The target is a DUF35 domain-containing protein from Micromonosporaceae.

Target sequence: MDAGRVWRLYHRGELVGEIDEQSHDFPWTYGRFRPLPGFEPLRPLFVARSAALDADDDETMIRIGDEIRAAVTMTHPDGRPVAEFLLSIEDDEAGFRWHDEPFEDG

Starting nanobody, numbered sequentially along its chain: EVQLVESGGGVVQPGGSLRLSCAASGFTLSNYDMYWYRQAAGIERELIATIGYGGFPDYVDSVKGRFTISRDNSENTMYLQMNSLRAEDTGLYYCARYNPLRREISYWGQGTLVTVSS

The two are predicted to dock like this:
């Protein structure tokens, strides 16, 4: 029985968090974020990204965005890998958007 | 000071094409989620296309396949290429910067008018 749609986050192959899907506001999907202990080393990156976004700090935005992209992978509720995504996590809330195929360079 | 300035609107026949520009100043456009909205007379603004800070384009169904969003980071400018234009595409077109943490638009442009008529 499927009780809901759960997206999963991984760091170096380890499950570090889950997102219980709650709502959509195109192009974003929103949900409740449930961290596992492996997420704690990553938490400062997401906190710093939120602060940089609110402060219009472009340099920090770029650096941290690259670090998050390098550190985290995501899977669909059915376990398929997400090819590309943008992810925001604050406290127990997550927002993300995704594509199932990599962008081709223009 | 953050500013967004749209341009490229005009009058075009059905089936024609236009390219809109959104020139950004006061921030680096490629680092943010950027949206195109349009507003027909008597209707609320509607989101039509978006490009995420990683280059992720997404479109609403009514424009998918006809409109293409892109950006030129060296010019700090976002574009909307509109092909196969229809009368119902007539309206004011706005660019905007979105904040996904606060789920709101941070800045709006002033709009550029597109009129599709025979």
């Amino acid at each position: 029985m499927d009780a809901g749609r759960v997206w999963r986050l991984y760091h170096r192959g380890e499950l570090v968090g889950e997102i219980d899907e709650q709502s959509h506001d195109f192009p974003w999907t929103y949900g409740r974020f449930r961290p596992l202990p492996g997420f704690e080393p990553l938490r400062p990156l997401f906190v710093a990204r939120s602060a940089a976004l609110d402060a219009d700090d472009d340099e920090t935005m770029i650096r941290i965005g690259d670090e998050i992209r390098a550190a985290v992978t995501m899977t669909h509720p059915d376990g398929r890998p997400v090819a590309e995504f943008l992810l925001s996590i604050e406290d127990d809330e997550a927002g993300f958007r995704w594509h199932d195929e990599p962008f081709e360079d223009g | 000071e953050v500013q967004l300035v749209e341009s490229g609107g005009g009058v075009v026949q059905p089936g024609g094409s236009l390219r809109l520009s959104c020139a950004a100043s006061g921030f680096t456009l490629s680092n943010y989620d950027m949206y195109w909205y349009r507003q027909a007379a008597g209707i609320e603004r509607e989101l039509i296309a978006t490009i995420g800070y990683g280059g992720f384009p997404d479109y609403v169904d009514s424009v998918k396949g006809r409109f293409t969003i892109s950006r030129d980071n060296s010019e700090n400018t976002m574009y909307l290429q509109m092909n196969s234009l229809r009368a119902e595409d007539t309206g004011l077109y706005y660019c905007a910067r979105y904040n996904p943490l606060r789920r709101e638009i941070s800045y709006w442009g002033q709009g550029t008018l597109v009129t599709v008529s025979s």

All structures and binding outcomes here are computed predictions, and none has been measured in an experiment.

Binder Y32 rests against target L53 and D58, hydrogen-bonding to the latter, and binder P100 lies on target W28. Do Y32F and P100Q together leave predicted binding intact? No, they impair it. Q100 adds a hydrogen bond to target S88, but F32 has no hydroxyl for target D58, and binder T28 loses its bonds to that aspartate too. These losses may explain the drop, though neither swap is tested alone. The starting sequence remains the best design so far.

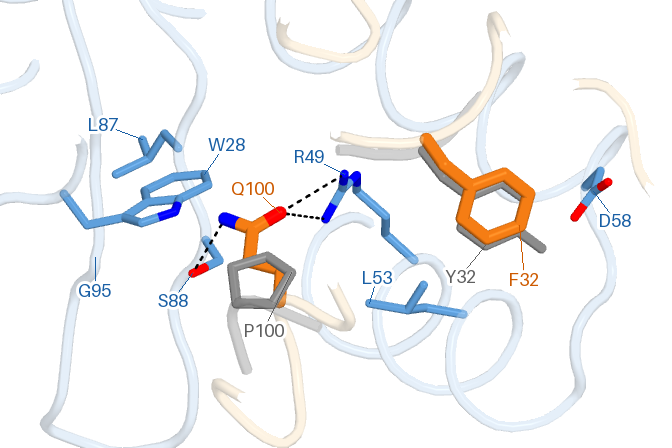
P100Q and Y32F, with old side chains in gray, new ones in orange, and target residues including W28, D58 and S88 in blue. Only one of the repeated predictions is pictured each time, with dashes for its possible hydrogen bonds; a bond that most other predictions lack is treated as absent in the text.

Binder R102 forms salt bridges with target D54 and E90, while Y32 bonds to target D58. Do Y32R and R102N improve predicted binding? No, it stays about the same, and neither is kept. R32 pairs with target D56 and D58, whereas N102 has no steady contact. A gain at one acidic patch may offset a loss at the other.

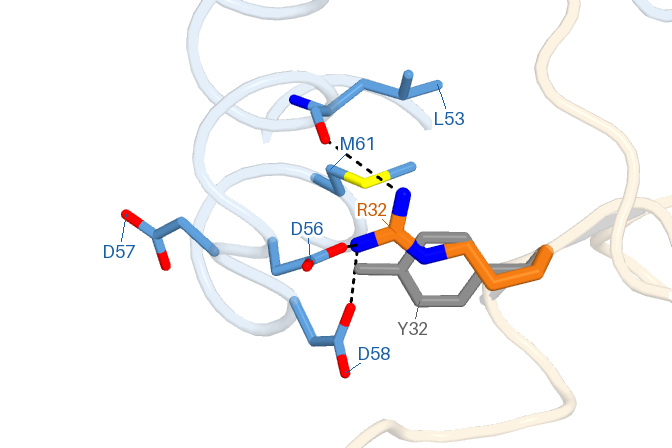
Y32R beside target D56, D58 and M61.

Binder F56 sits among target E84, F85, L86, R97 and F103. Is the F56I mutant predicted to bind worse than the best design so far? Yes, worse. I56 keeps the backbone hydrogen bond to target R97 but lies against only L86 and F103. A shorter side chain that branches near the backbone probably fills this site less well.

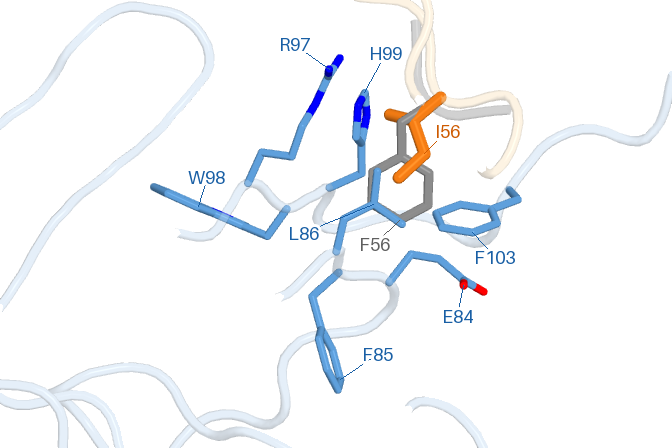
F56I among target E84, F85, L86, R97 and F103.

Binder G52 only grazes target L86 and R97, and binder R103 lies on target Y30 and pairs with E93. Does modelled binding survive G52W with R103F unharmed? No, it weakens. W52 reaches a broad patch including target F85 and W98, but F103 in the binder cannot keep the salt bridge, and binder T28 loses its bonds to target D58. The added bulk apparently fails to repay the lost polar contacts.

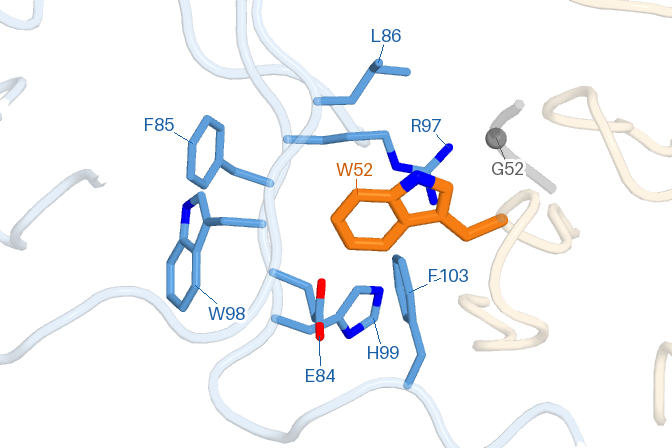
G52W near target F85, L86, R97 and W98.

Does Y32I, replacing the CDR1 tyrosine that touches target L53 and D58, strengthen predicted binding? No, the mutant binds worse in the model. I32 touches only target M61, and binder T28 loses a hydrogen bond to target D58. Although polar contacts appear elsewhere, the result suggests that position 32 needs a group able to bond to that aspartate, as tyrosine and arginine can.

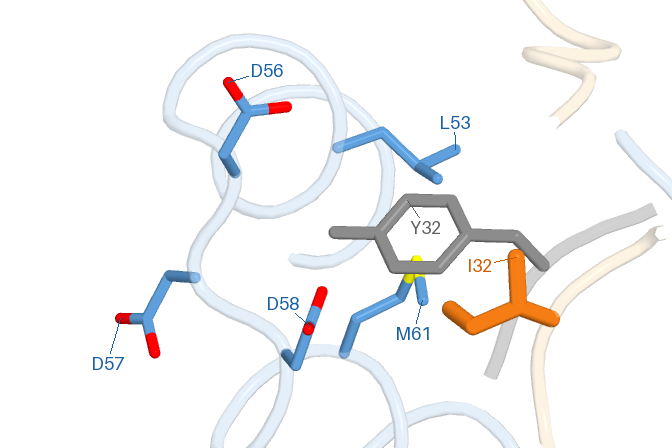
Y32I near target L53, D58 and M61.

Binder R97, at the base of CDR3, forms a salt bridge with target D56. Is R97H expected to bind worse than the best design so far? Yes, it is. H97 makes no lasting contact with the target. Histidine is shorter and mostly uncharged, so it probably lacks both the reach and the attraction to hold the aspartate.

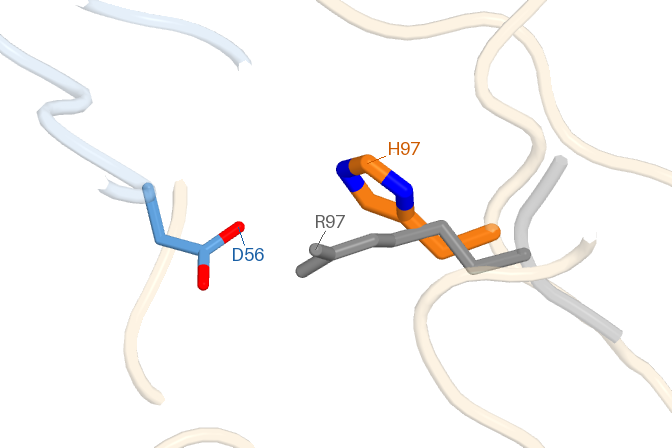
Binder R97H opposite target D56.

Binder F27 scarcely reaches target D58, while F56 fills the site around target F85 and L86. Do F27R and F56V preserve predicted binding? No, they impair it. R27 bonds to the backbone of target D56, but V56 rests against just target E84 and H99, and binder N99 comes away from target L53. The drop resembles that of F56I, although the arginine may share the blame.

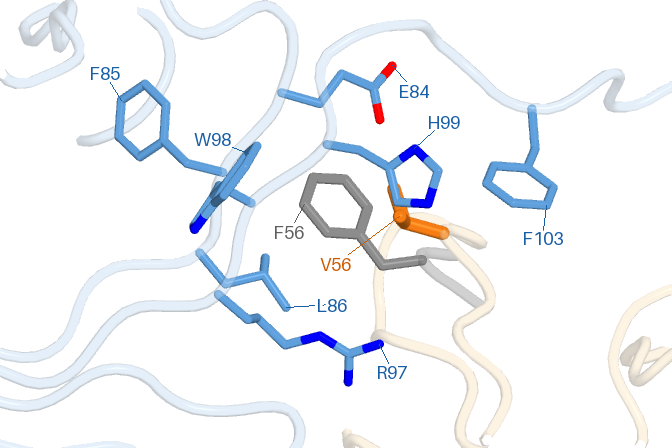
F56V among target E84, F85, L86 and H99.

Binder Y35 hydrogen-bonds to target W28, and binder G54 brushes target F103. Do Y35I and G54Y make computed binding better? No, it stays about level, and neither is carried forward. I35 loses touch with the target, while Y54 bonds to target D66 and lies against R69, L86 and F103. The two effects may cancel.

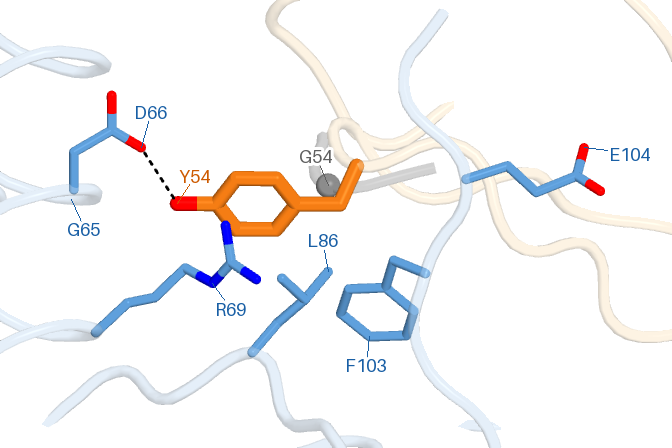
G54Y beside target D66, R69, L86 and F103.

The binder's own D58, in CDR2, pairs with target R97, hydrogen-bonds to H99 and touches F26 and P27. Is D58I worse in predicted binding than the best design so far? Yes, far worse. I58 still touches target F26 and P27, but the polar links vanish, as do the backbone bonds from binder F56 and P57 to target R97 and H99. The aspartate seems to hold this whole stretch against the target strand.

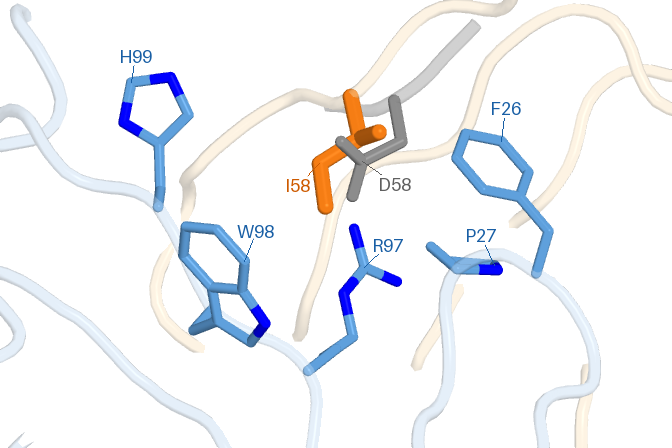
Binder D58I facing target F26, P27, R97 and H99.

Binder Y53 leans on target L86, beside the site occupied by F56. Do Y53Q and F56M leave predicted binding intact? Yes, and they improve it, making this mutant the best design so far. Q53 keeps the L86 contact and bonds to target R49. M56 gives up target L86 but adds W98 and H99, retaining its other contacts. A long, flexible chain plausibly fits where isoleucine and valine fall short, but the credit cannot be divided between the swaps.

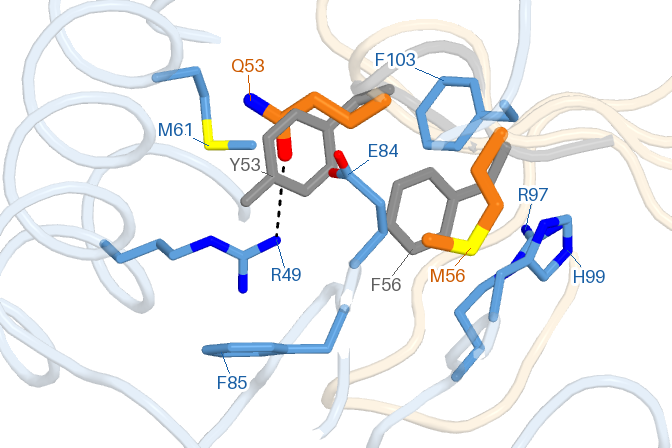
F56M and Y53Q with target R49, E84, F85, R97, H99 and F103.

Binder L101, in CDR3, touches target S50, L53 and S88. Does L101D make the nanobody bind better in the model? Yes, predicted binding goes up, and the swap joins Y53Q and F56M in the best design so far. D101 pairs with target R49 and hydrogen-bonds to S88, which also gains a bond from the backbone of binder P100. These gains appear to outweigh the like charge of nearby target E90 and the loss of its salt bridge with binder R102.

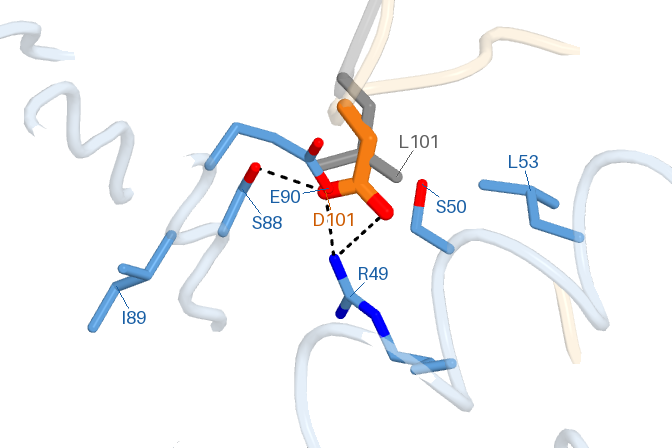
L101D among target R49, S50, S88 and E90.

Binder T28 bonds to target D58 through both backbone and side chain. Is T28L predicted to bind worse than the best design so far? No, they are comparable, and threonine stays. L28 keeps the backbone bond and rests against the aspartate, while a few contacts form elsewhere. The threonine hydroxyl therefore looks dispensable.

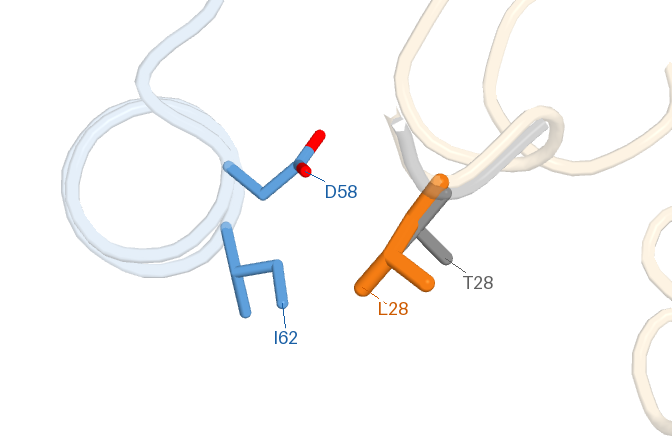
T28L next to target D58 and I62.

Binder R102 now pairs only with target D54. Does R102Y leave modelled binding intact? No, it impairs it severely. Y102 offers that aspartate a hydrogen bond in place of a salt bridge, and binder P100 loses its backbone bond to target S88. Lost charge may contribute, but neutral asparagine is tolerated here alongside Y32R, so the bulky ring may matter too. The contacts do not fully explain so large a drop.

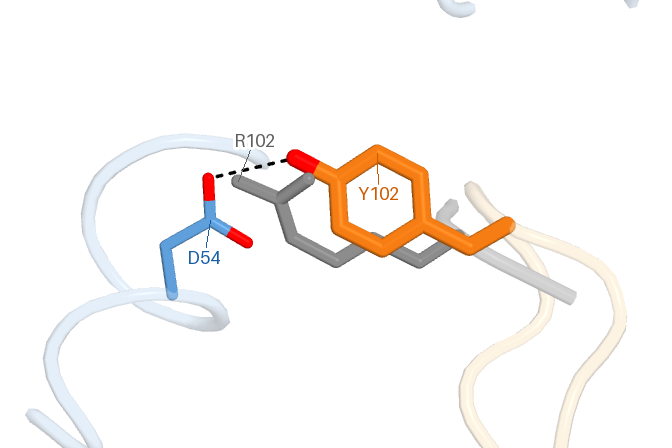
R102Y opposite target D54.

Binder N31 rests on target I62, and binder G55 skims target F103, E104 and D105. Do N31A and G55A raise predicted binding? No, it is much the same, so neither is kept. A31 touches target D58 as well as I62, and A55 remains at the fringe. Target W28 trades a hydrogen bond with binder Y35 for one with binder D33, suggesting a reshuffle with little net effect.

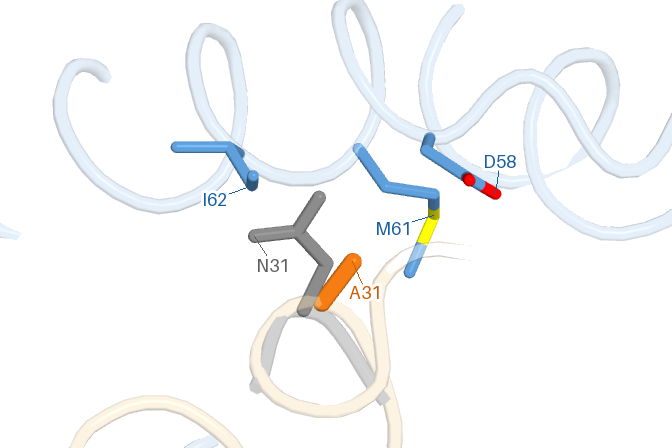
N31A near target D58, M61 and I62.

Binder D33 pairs with target R97, while binder D101 pairs with target R49 and bonds to S88. Is the mutant with D33N and D101I expected to bind worse than the best design so far? Yes, worse. N33 still hydrogen-bonds to target R97, and I101 lies against target S50, L53 and E90, but the salt bridges to the arginines and the bonds to S88 disappear. This fits a preference for aspartate at 101, though D33N may also cost something.

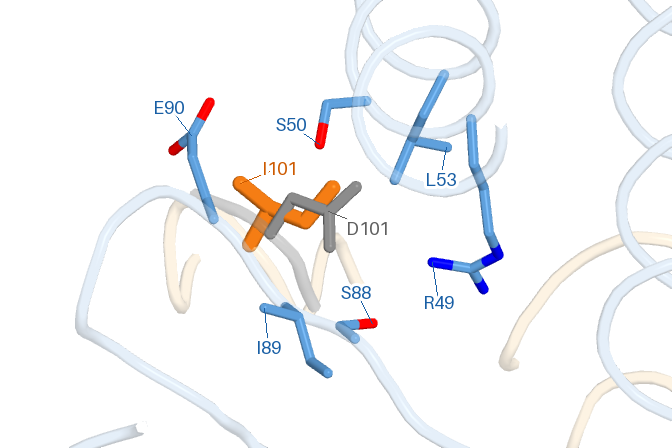
D101I among target R49, S50, L53, S88 and E90.

Binder S30, in CDR1, has no stable contact with the target. Does S30E leave predicted binding intact? Yes, essentially untouched, and the swap is not adopted. E30 finds no partner either, so this position probably lies too far from the target for the new charge to matter.

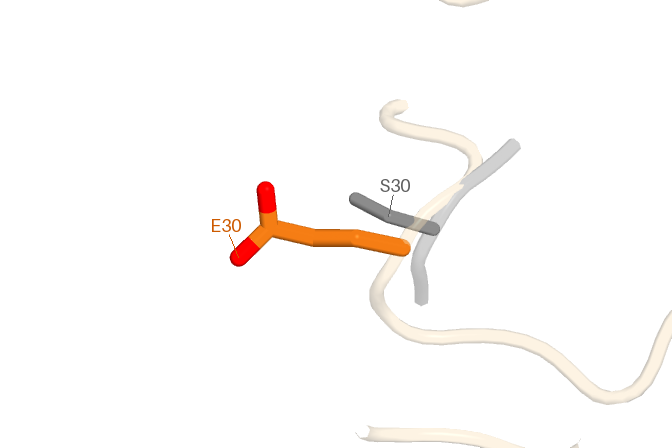
S30E, with no target residue close enough to draw.

Binder M56 fills the site lined by target F85, W98 and F103, and R102 pairs with target D54. Do M56T and R102K improve computed binding? No, it becomes far worse. K102 preserves the salt bridge. T56 bonds to target E84 and touches H99, but loses most of methionine's packing and the backbone bond to target R97. Position 56 is the likelier cause, given the other short, branched residues tried there, though it is not isolated here.

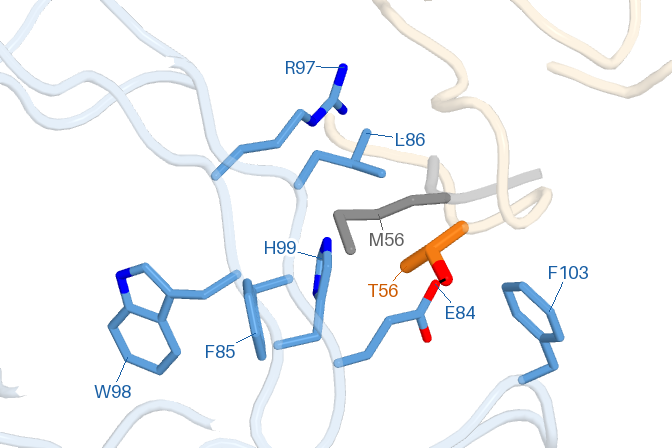
M56T among target E84, F85, R97, W98, H99 and F103.

Is N31A alone, trimming the side chain that rests on target I62, worse in predicted binding than the best design so far? No, the two are comparable, and asparagine stays. A31 again touches target D58 and I62, with the same reshuffle around W28. This suggests that the amide is not needed and that G55A adds little to the earlier pair.

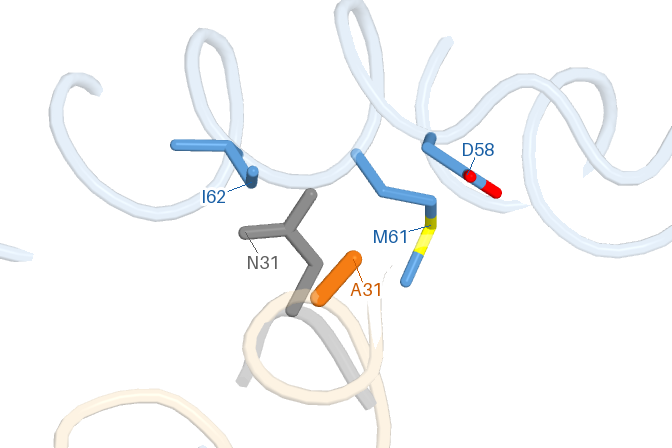
N31A as a single swap beside target D58, M61 and I62.

Binder P57 lies against target H99 and F103 and makes a backbone hydrogen bond to H99. Does predicted binding hold up under P57I? Yes, it is essentially unchanged, and proline is retained. I57 loses the packing but keeps the backbone bond, which is probably this position's more important contribution.

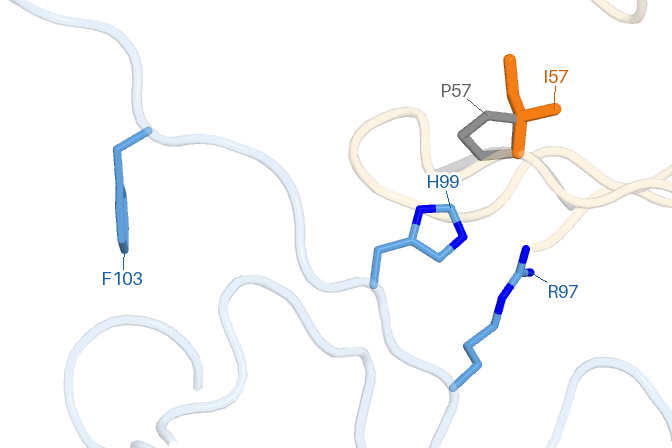
P57I near target R97, H99 and F103.

The best design overall carries Y53Q, F56M and L101D. It is predicted to bind far better than the starting nanobody, and its interface is modelled with confidence.

Final sequence: EVQLVESGGGVVQPGGSLRLSCAASGFTLSNYDMYWYRQAAGIERELIATIGQGGMPDYVDSVKGRFTISRDNSENTMYLQMNSLRAEDTGLYYCARYNPDRREISYWGQGTLVTVSS

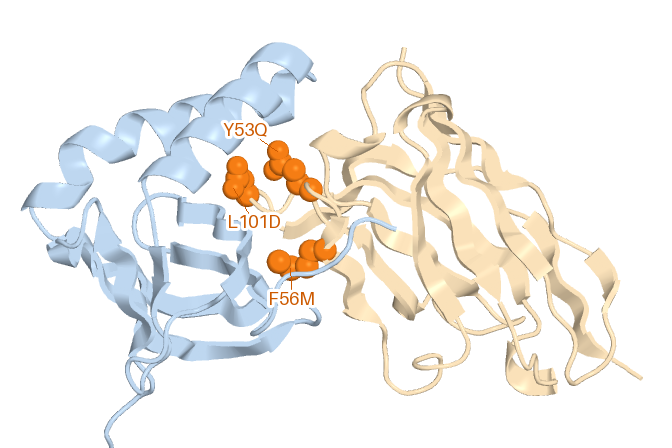
The final complex, with the target in pale blue, the binder in pale orange, and the side chains from Y53Q, F56M and L101D as orange spheres.

The predictions favor a binder whose CDR2 lies closely along the target strand bearing R97 and H99. Binder D58 appears to anchor that arrangement, supported by backbone bonds from positions 56 and 57. Position 56 does best with a long or aromatic nonpolar side chain, and methionine there with glutamine at 53 is the best combination tried.

Elsewhere, the models favor polar partners for the target's charges: aspartate at binder 101 for target R49 and S88, arginine at binder 97 for target D56, arginine at binder 102 for target D54, and a hydrogen-bond donor such as tyrosine at binder 32 for target D58. Binder positions 28, 30, 31, 55 and 57 tolerate the swaps tried without benefiting. The predictions argue against short, branched side chains at binder 56, purely nonpolar ones at 32 or 58, histidine at 97 and tyrosine at 102.